The surface this binder covers is mostly helical and rich in charge: a lysine-studded helix, an acidic stretch beside it, and a loop tyrosine off to one side. It belongs to an arsenate reductase (glutaredoxin) from Bacteroidota, and the sequence may be just one domain of the protein.

Target sequence: MITIYHNPRCSKSREAIKFLDEKKVPYKIVEYLKQTPDKNALKTLLNKLHCKPIDVVRKNEELFKTHFKNKNFTDEEWIDIIVQHPILLERPIVEKNYKALIARPTEKIVELL

The binder is a 66-residue minibinder that meets the target with two helices.

Starting design: NEIEDLEKLIKGAEEKIYTFIEEFIKEAKKGSSKKKLKKILENIKDYIKILVKLINEYIKAVLAAQ

In silico complex, binder last:
Amino acid sequence: MITIYHNPRCSKSREAIKFLDEKKVPYKIVEYLKQTPDKNALKTLLNKLHCKPIDVVRKNEELFKTHFKNKNFTDEEWIDIIVQHPILLERPIVEKNYKALIARPTEKIVELL
Amino acid sequence: NEIEDLEKLIKGAEEKIYTFIEEFIKEAKKGSSKKKLKKILENIKDYIKILVKLINEYIKAVLAAQ
């Protein structure tokens, strides 16, 4: 079962949904702004992504630029920040079993199929 | 494959646990606050929970492959 961490206001996130629909792949949606992953869920997801928390932070967000840019936070501090401010989470993230990826570009989803 | 994927996840969780244990020892030697030490300990406990789950899934995968 594929899970997509989705923001309906994001064109790339909508593109990923369309991609899954066209491939006729069953999936489940998590709107992470409404159902925000807790600390342990995010830690589990980052383990599957094989990346540091800063690598899933959206650096073009006004919130990042004004409050968090140019500060040396630890990985655990970044995890806390993302949980408190889920708008900072890069999307879409697509997860299947023990693998996950950021679907940028959308075609990366093929790696999970 | 599933077993290889699980081994990678287990290694990732183990590395986090070792990193936080080292941090705890370092901060304790510095005389860091009880609050800070408890926060590091909570991170260790979180990754231990993640690791135990992964080991259980690994055992299942190995037994299913026999």

Every structure here, and every gain or loss, is a computational estimate rather than a measurement. Each variant is built on the best design so far and compared with it. Edits always refer to the binder, and target residues are labelled as such.

The first variant, A13E with D46S, is strongly disfavored by the calculation and has no reliable docked position. D46 forms a salt bridge with target K43 and rests against target N40, and a neutral serine cannot keep that charge pair. Glutamate at 13 also adds bulk and charge where alanine just grazes target N47, so either edit could be responsible.

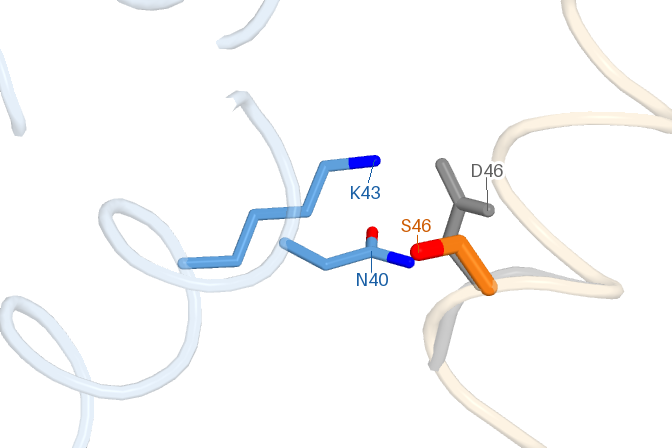
D46S near target N40 and K43, overlaid on the earlier pose, with the old side chain in gray, the new one in orange and target residues in blue. These views use one predicted model apiece and draw its polar contacts as dashes; the text follows the consensus of the predictions, so the two can differ.

D5N with Y47L is also heavily disfavored, and the model cannot place the binder with confidence. D5 lies against target K99, and Y47 against target K43. The edits remove a negative charge beside one lysine and an aromatic ring beside the other, both plausible losses.

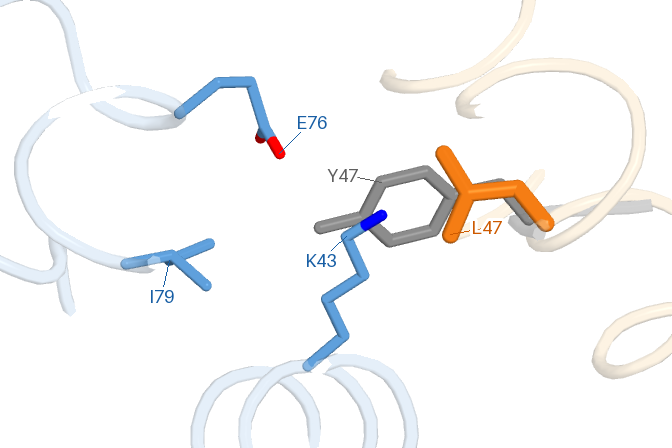
Y47L overlaid on the earlier pose, with target K43, E76 and I79.

Pairing L9T with F20K is disfavored by a wide margin, again without a dependable pose. L9 nestles among target N47, K48 and Y98, with a backbone hydrogen bond to that asparagine. Threonine is shorter and less suited to a helix, so it may fill the site poorly. F20K meanwhile replaces the ring that touches target E76.

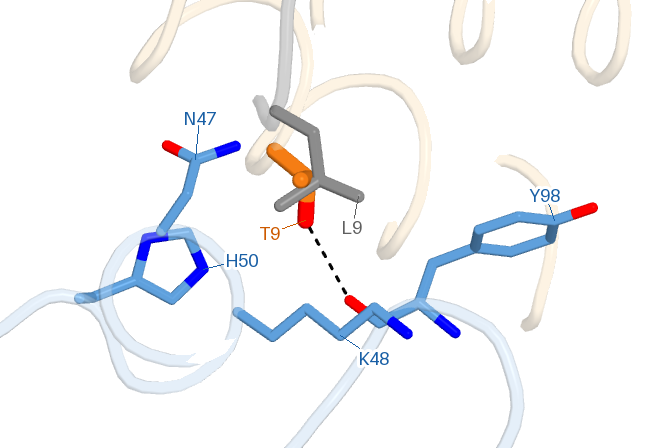
L9T with target N47, K48, H50 and Y98.

The calculation disfavors K16Y with D46N, though this variant does dock. Y16 hydrogen-bonds to the backbone of target C51, in place of the lysine's salt bridge to target D75. N46 only brushes target N40 and K43 and loses the salt bridge there. New hydrogen bonds, from E2 to target Y98 and from the A13 backbone to target N47, apparently do not repay the lost charge pairs.

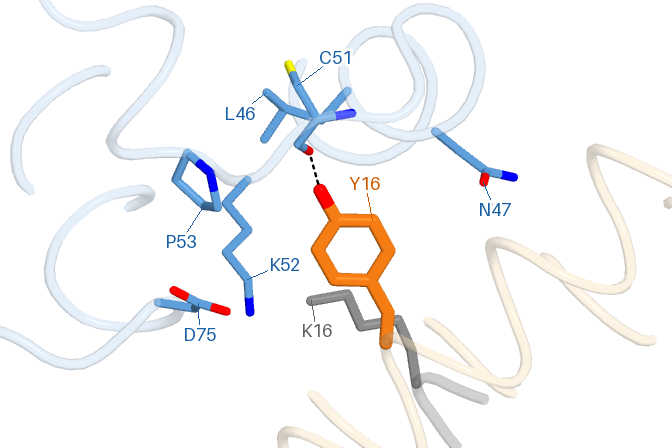
K16Y with target L46, N47, C51, K52, P53 and D75.

N43Y with I50M is favored and becomes the best design so far. Y43 gives up asparagine's hydrogen bond to target K43 but stays against target E76, while the longer M50 reaches target N47 as well as K43. Binder D46 gains a salt bridge to target K39, and binder K39 loses one to target D80. Larger side chains may cover this patch better, though their contributions cannot be separated.

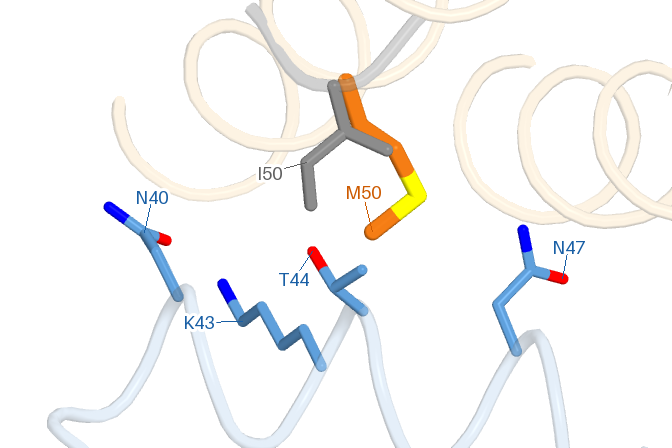
I50M with target N40, K43, T44 and N47.

I21V with L54I is favored too, and both edits are carried forward. Position 21 has no persistent contact with the target before or after, and position 54 only skims target N47 with either side chain. The contacts do not explain this gain.

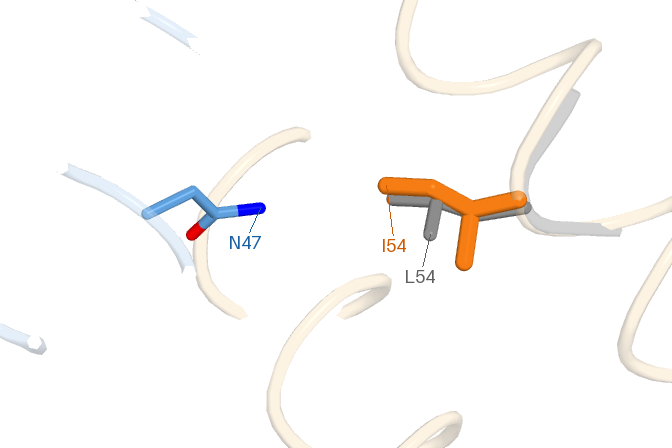
L54I with target N47.

Next comes G12V with F20Y, which the calculation strongly disfavors, leaving the binder's placement uncertain. G12 sits just within reach of target N47, where a branched valine may not fit. Tyrosine adds a hydroxyl to the ring beside target E76, and that could also contribute.

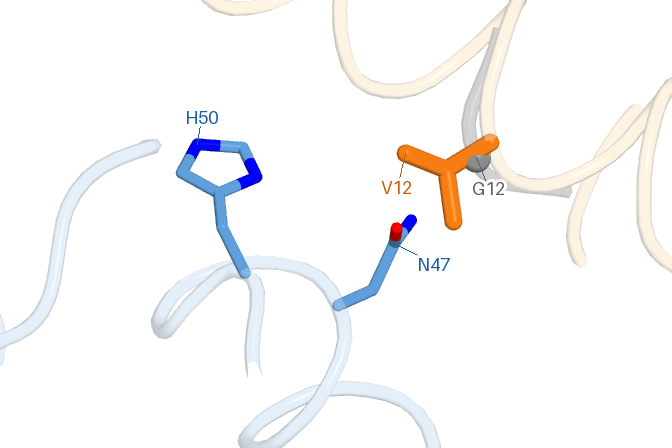
G12V overlaid on the earlier pose, with target N47 and H50.

F20N with M50I is favored, giving a new best design so far with isoleucine restored at 50. N20 trades contact with target E76 for a hydrogen bond to target D75, a natural partner for an amide. I50 keeps target K43 but lets go of N47.

The pose also shifts. Binder K16 leaves its salt bridge with target D75 to lie against target N47 and hydrogen-bond to the backbone of target C51, and the A13 backbone bonds to target N47. Binder K8 loses target H50, and D46 loses its salt bridge to target K39. The gain may belong to this whole rearrangement.

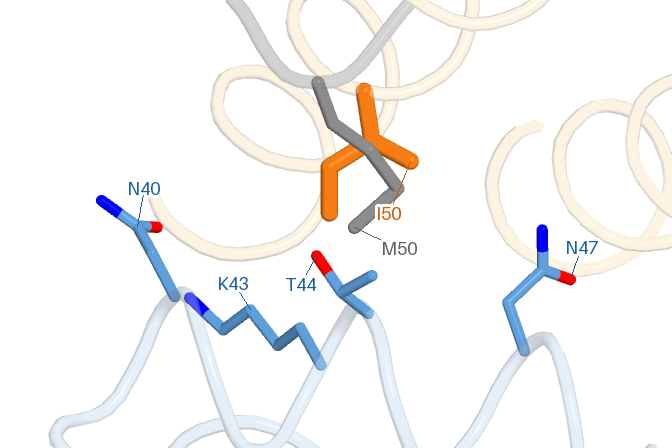
M50I with target N40, K43, T44 and N47.

E42K with Y43N is disfavored. Y43 now spreads across target K43, D75, E76 and I79, while asparagine keeps only E76 and a hydrogen bond to K43. Reversing the charge at 42 relieves a like-charge approach to target E76 but sacrifices a salt bridge to target K39. The bond from N20 to target D75 disappears too, and the thinner interface probably explains the decline.

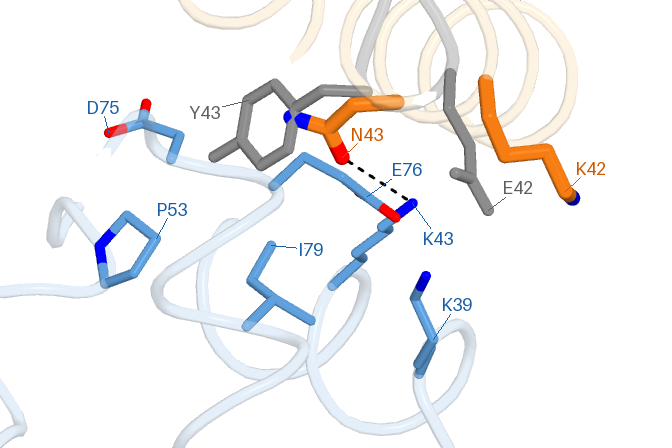
Y43N and E42K with target K39, K43, P53, D75, E76 and I79.

The calculation strongly disfavors L9S with D46A and finds no trustworthy pose. Serine offers little of the leucine surface that meets target N47, K48 and Y98, and alanine cannot form a salt bridge with target K43. Both positions have appeared in disfavored variants before, though always alongside another edit.

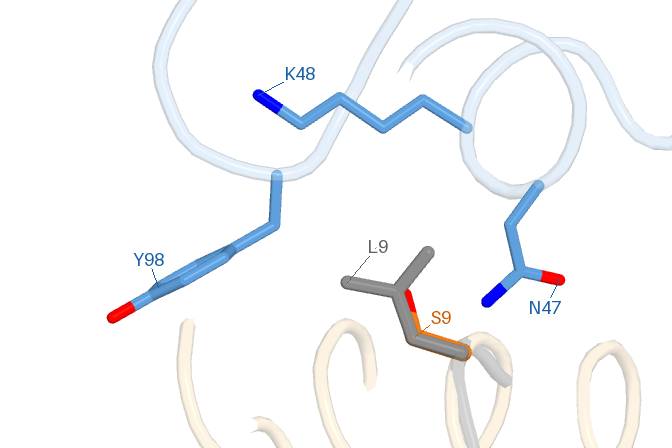
L9S overlaid on the earlier pose, with target N47, K48 and Y98.

K16T with Y47W is sharply disfavored. The short threonine loses lysine's hold on target N47 and C51 and makes no lasting contact. W47 still lies against target K43 and N47, but lacks the tyrosine's hydrogen bond to the backbone of that lysine. The pose shifts, breaking the salt bridges from binder K39 to target D80 and from binder E42 to target K39. Keeping a ring at 47 is not enough in this pair.

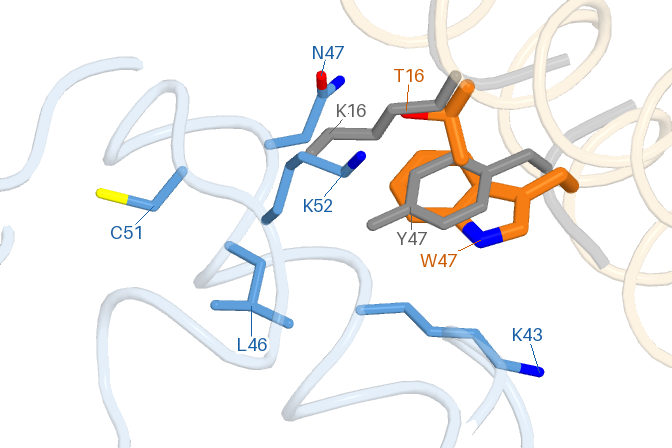
Y47W and K16T with target K43, L46, N47, C51 and K52.

E2V with N20R is likewise strongly disfavored, with no convincing docked arrangement. E2 rests against target Y98, and N20 hydrogen-bonds to target D75. Arginine might seem a good match for an aspartate, but it may be too long for this spacing. The loss of the glutamate could matter just as much.

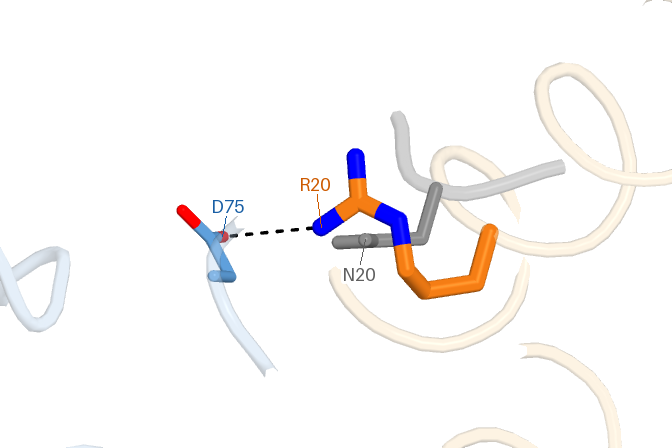
N20R with target D75.

Two arginines, E23R and Y43R, are disfavored together. Position 23 goes from fleeting contact with target T74 to nothing steady, and R43 retains only target E76 from the tyrosine's broad footprint. The binder shifts: K16 returns to target D75 and Y47 bonds to target E76, while A13 and K16 lose their links to target N47 and C51. Positive charge seems a poor substitute for the ring, even beside acidic residues.

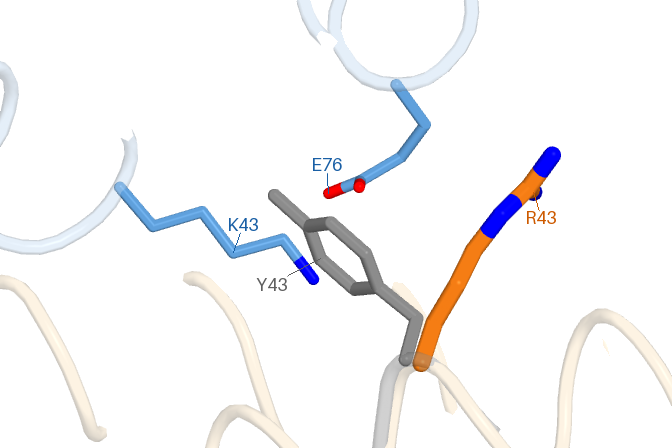
Y43R with target K43 and E76, the old binder overlaid on the new pose.

For K36E with Y47T, the calculation is strongly unfavorable and the pose unresolved. Threonine is unlikely to reproduce the way Y47 covers target K43 and N47 while reaching the target backbone. K36E also turns the residue touching target T74 negative, close to the acidic stretch, where repulsion is plausible.

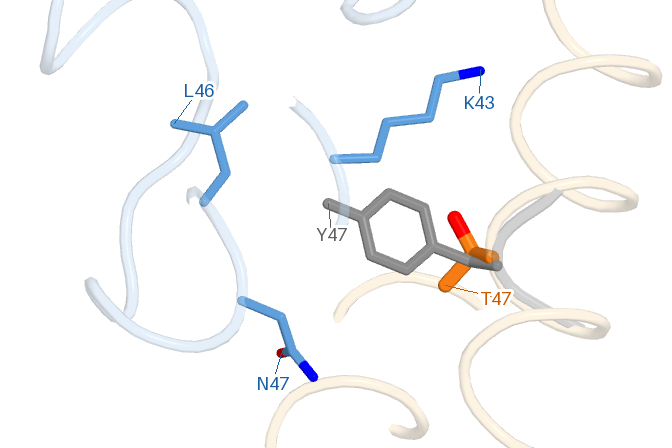
Y47T overlaid on the earlier pose, with target K43, L46 and N47.

D5N returns, now with E57I, and is heavily disfavored, with no secure placement. Isoleucine cannot replace the side-chain hydrogen bond from E57 to target Y98, and asparagine again removes the charge beside target K99. Two poor results cast suspicion on D5N without isolating it.

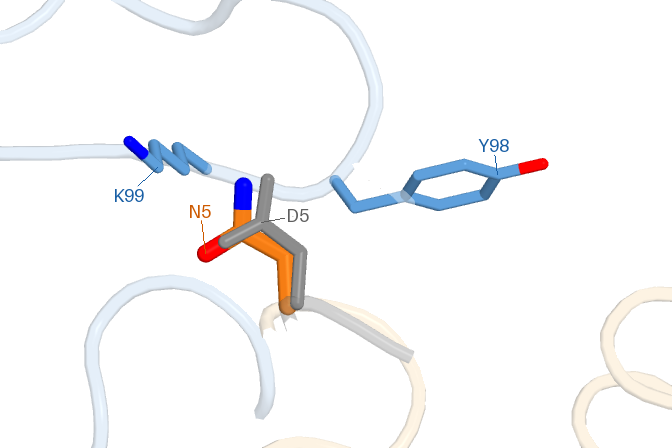
D5N overlaid on the earlier pose, with target Y98 and K99.

The calculation strongly disfavors A13G with E42Y, which also fails to dock convincingly. Glycine could preserve the backbone hydrogen bond from position 13 to target N47, but it tends to loosen helices. Tyrosine at 42 removes the acid that pairs with target K39 and adds bulk beside target E76.

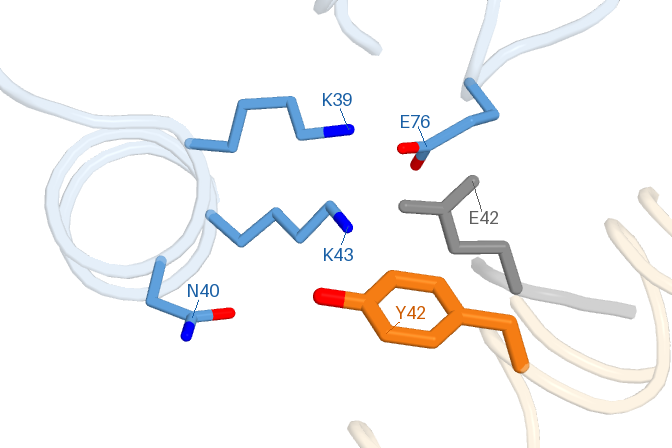
E42Y overlaid on the earlier pose, with target K39, N40, K43 and E76.

I25V with D46K is disfavored by a large margin and yields no credible pose. I25 has no regular contact with the target, although trimming it could affect the binder's own fold. The likelier cause is D46K, which puts a positive charge where aspartate paired with target K43.

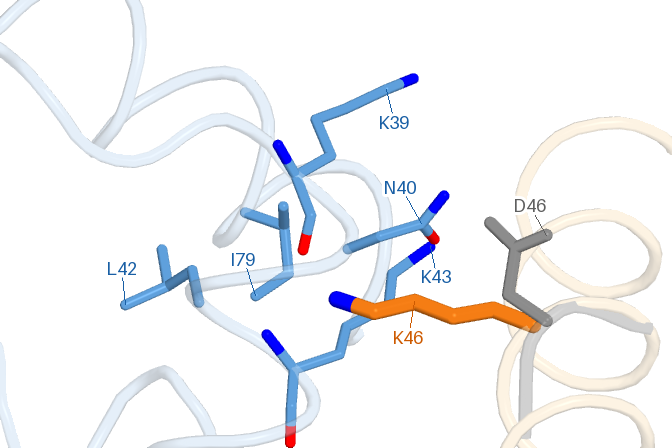
D46K overlaid on the earlier pose, with target K39, N40, L42, K43 and I79.

The conservative pair L6I and E57D is favored and becomes the best design so far. Position 6 stays against target Y98. The shorter D57 keeps the hydrogen bond to that tyrosine and now also sits against it, while binder Y47 loses contact with target N47. A snugger fit around the target's tyrosine is a reasonable explanation, and either edit may contribute.

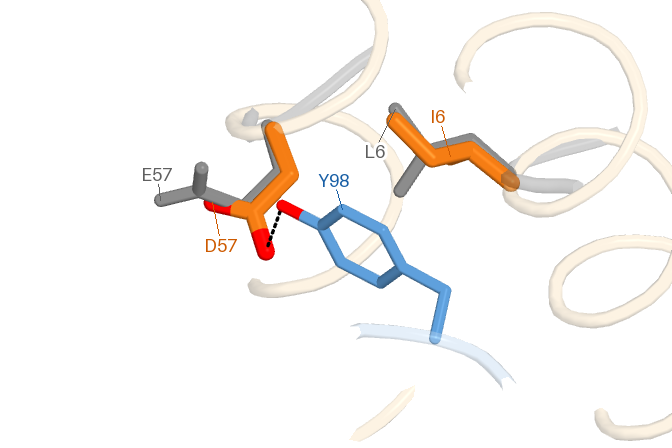
E57D and L6I with target Y98.

I6W with Y43W is strongly disfavored by the calculation. W6 still touches target Y98, and W43 keeps target K43 and E76 while exchanging D75 for K39 and I79. The pose shifts, however: K16 swings back to target D75, and the links from A13 and K16 to target N47 and C51 are lost. The bulky rings may push the binder out of its preferred seating.

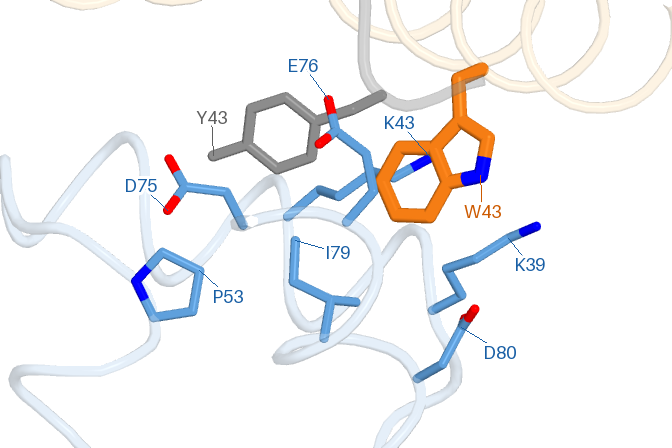
Y43W with target K39, K43, P53, D75, E76, I79 and D80.

The best design overall is the one that introduced L6I and E57D, and it also carries F20N, I21V, N43Y and L54I. The calculation strongly favors it over the start and models its interface with confidence.

Final design: NEIEDIEKLIKGAEEKIYTNVEEFIKEAKKGSSKKKLKKILEYIKDYIKILVKIINDYIKAVLAAQ

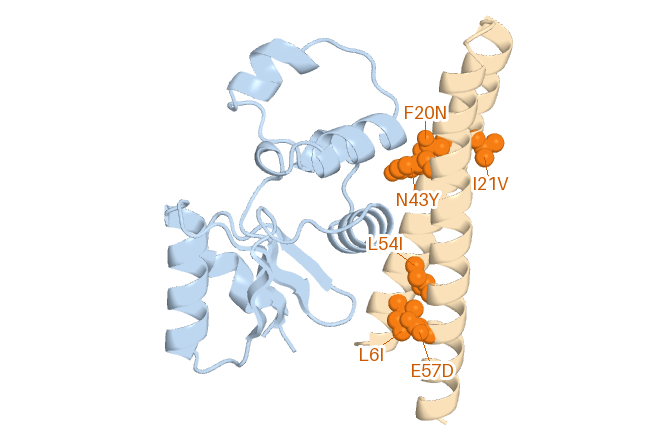
The final complex, with the target in pale blue, the binder in pale orange and side chains that differ from the start as orange spheres.

What does this target want from a binder? Since every variant changed two residues, the answer rests on patterns. Around target K43, the predictions favor an aspartate at binder position 46 for the salt bridge, tyrosines at 43 and 47 for coverage, and a hydrophobic side chain such as isoleucine at 50. Next door, the favored design pairs binder E42 with target K39, and binder K39 with target D80.

Along the binder's first helix, the predictions favor leucine at 9, small residues at 12 and 13 (glycine and alanine respectively), a lysine at 16 that reaches the backbone of target C51, and an asparagine at 20 for target D75. Target Y98 is best served by a medium-sized hydrophobic residue at 6 and a short acid at 57, with E2 alongside and D5 against target K99.

The predictions argue against removing or reversing the acids that face the target's lysines, shrinking the side chains at 9 or 47, and crowding positions 12 and 13. Extra size is no sure gain either: every variant that introduced tryptophan or arginine was disfavored, while modest edits around an intact set of polar contacts fared better.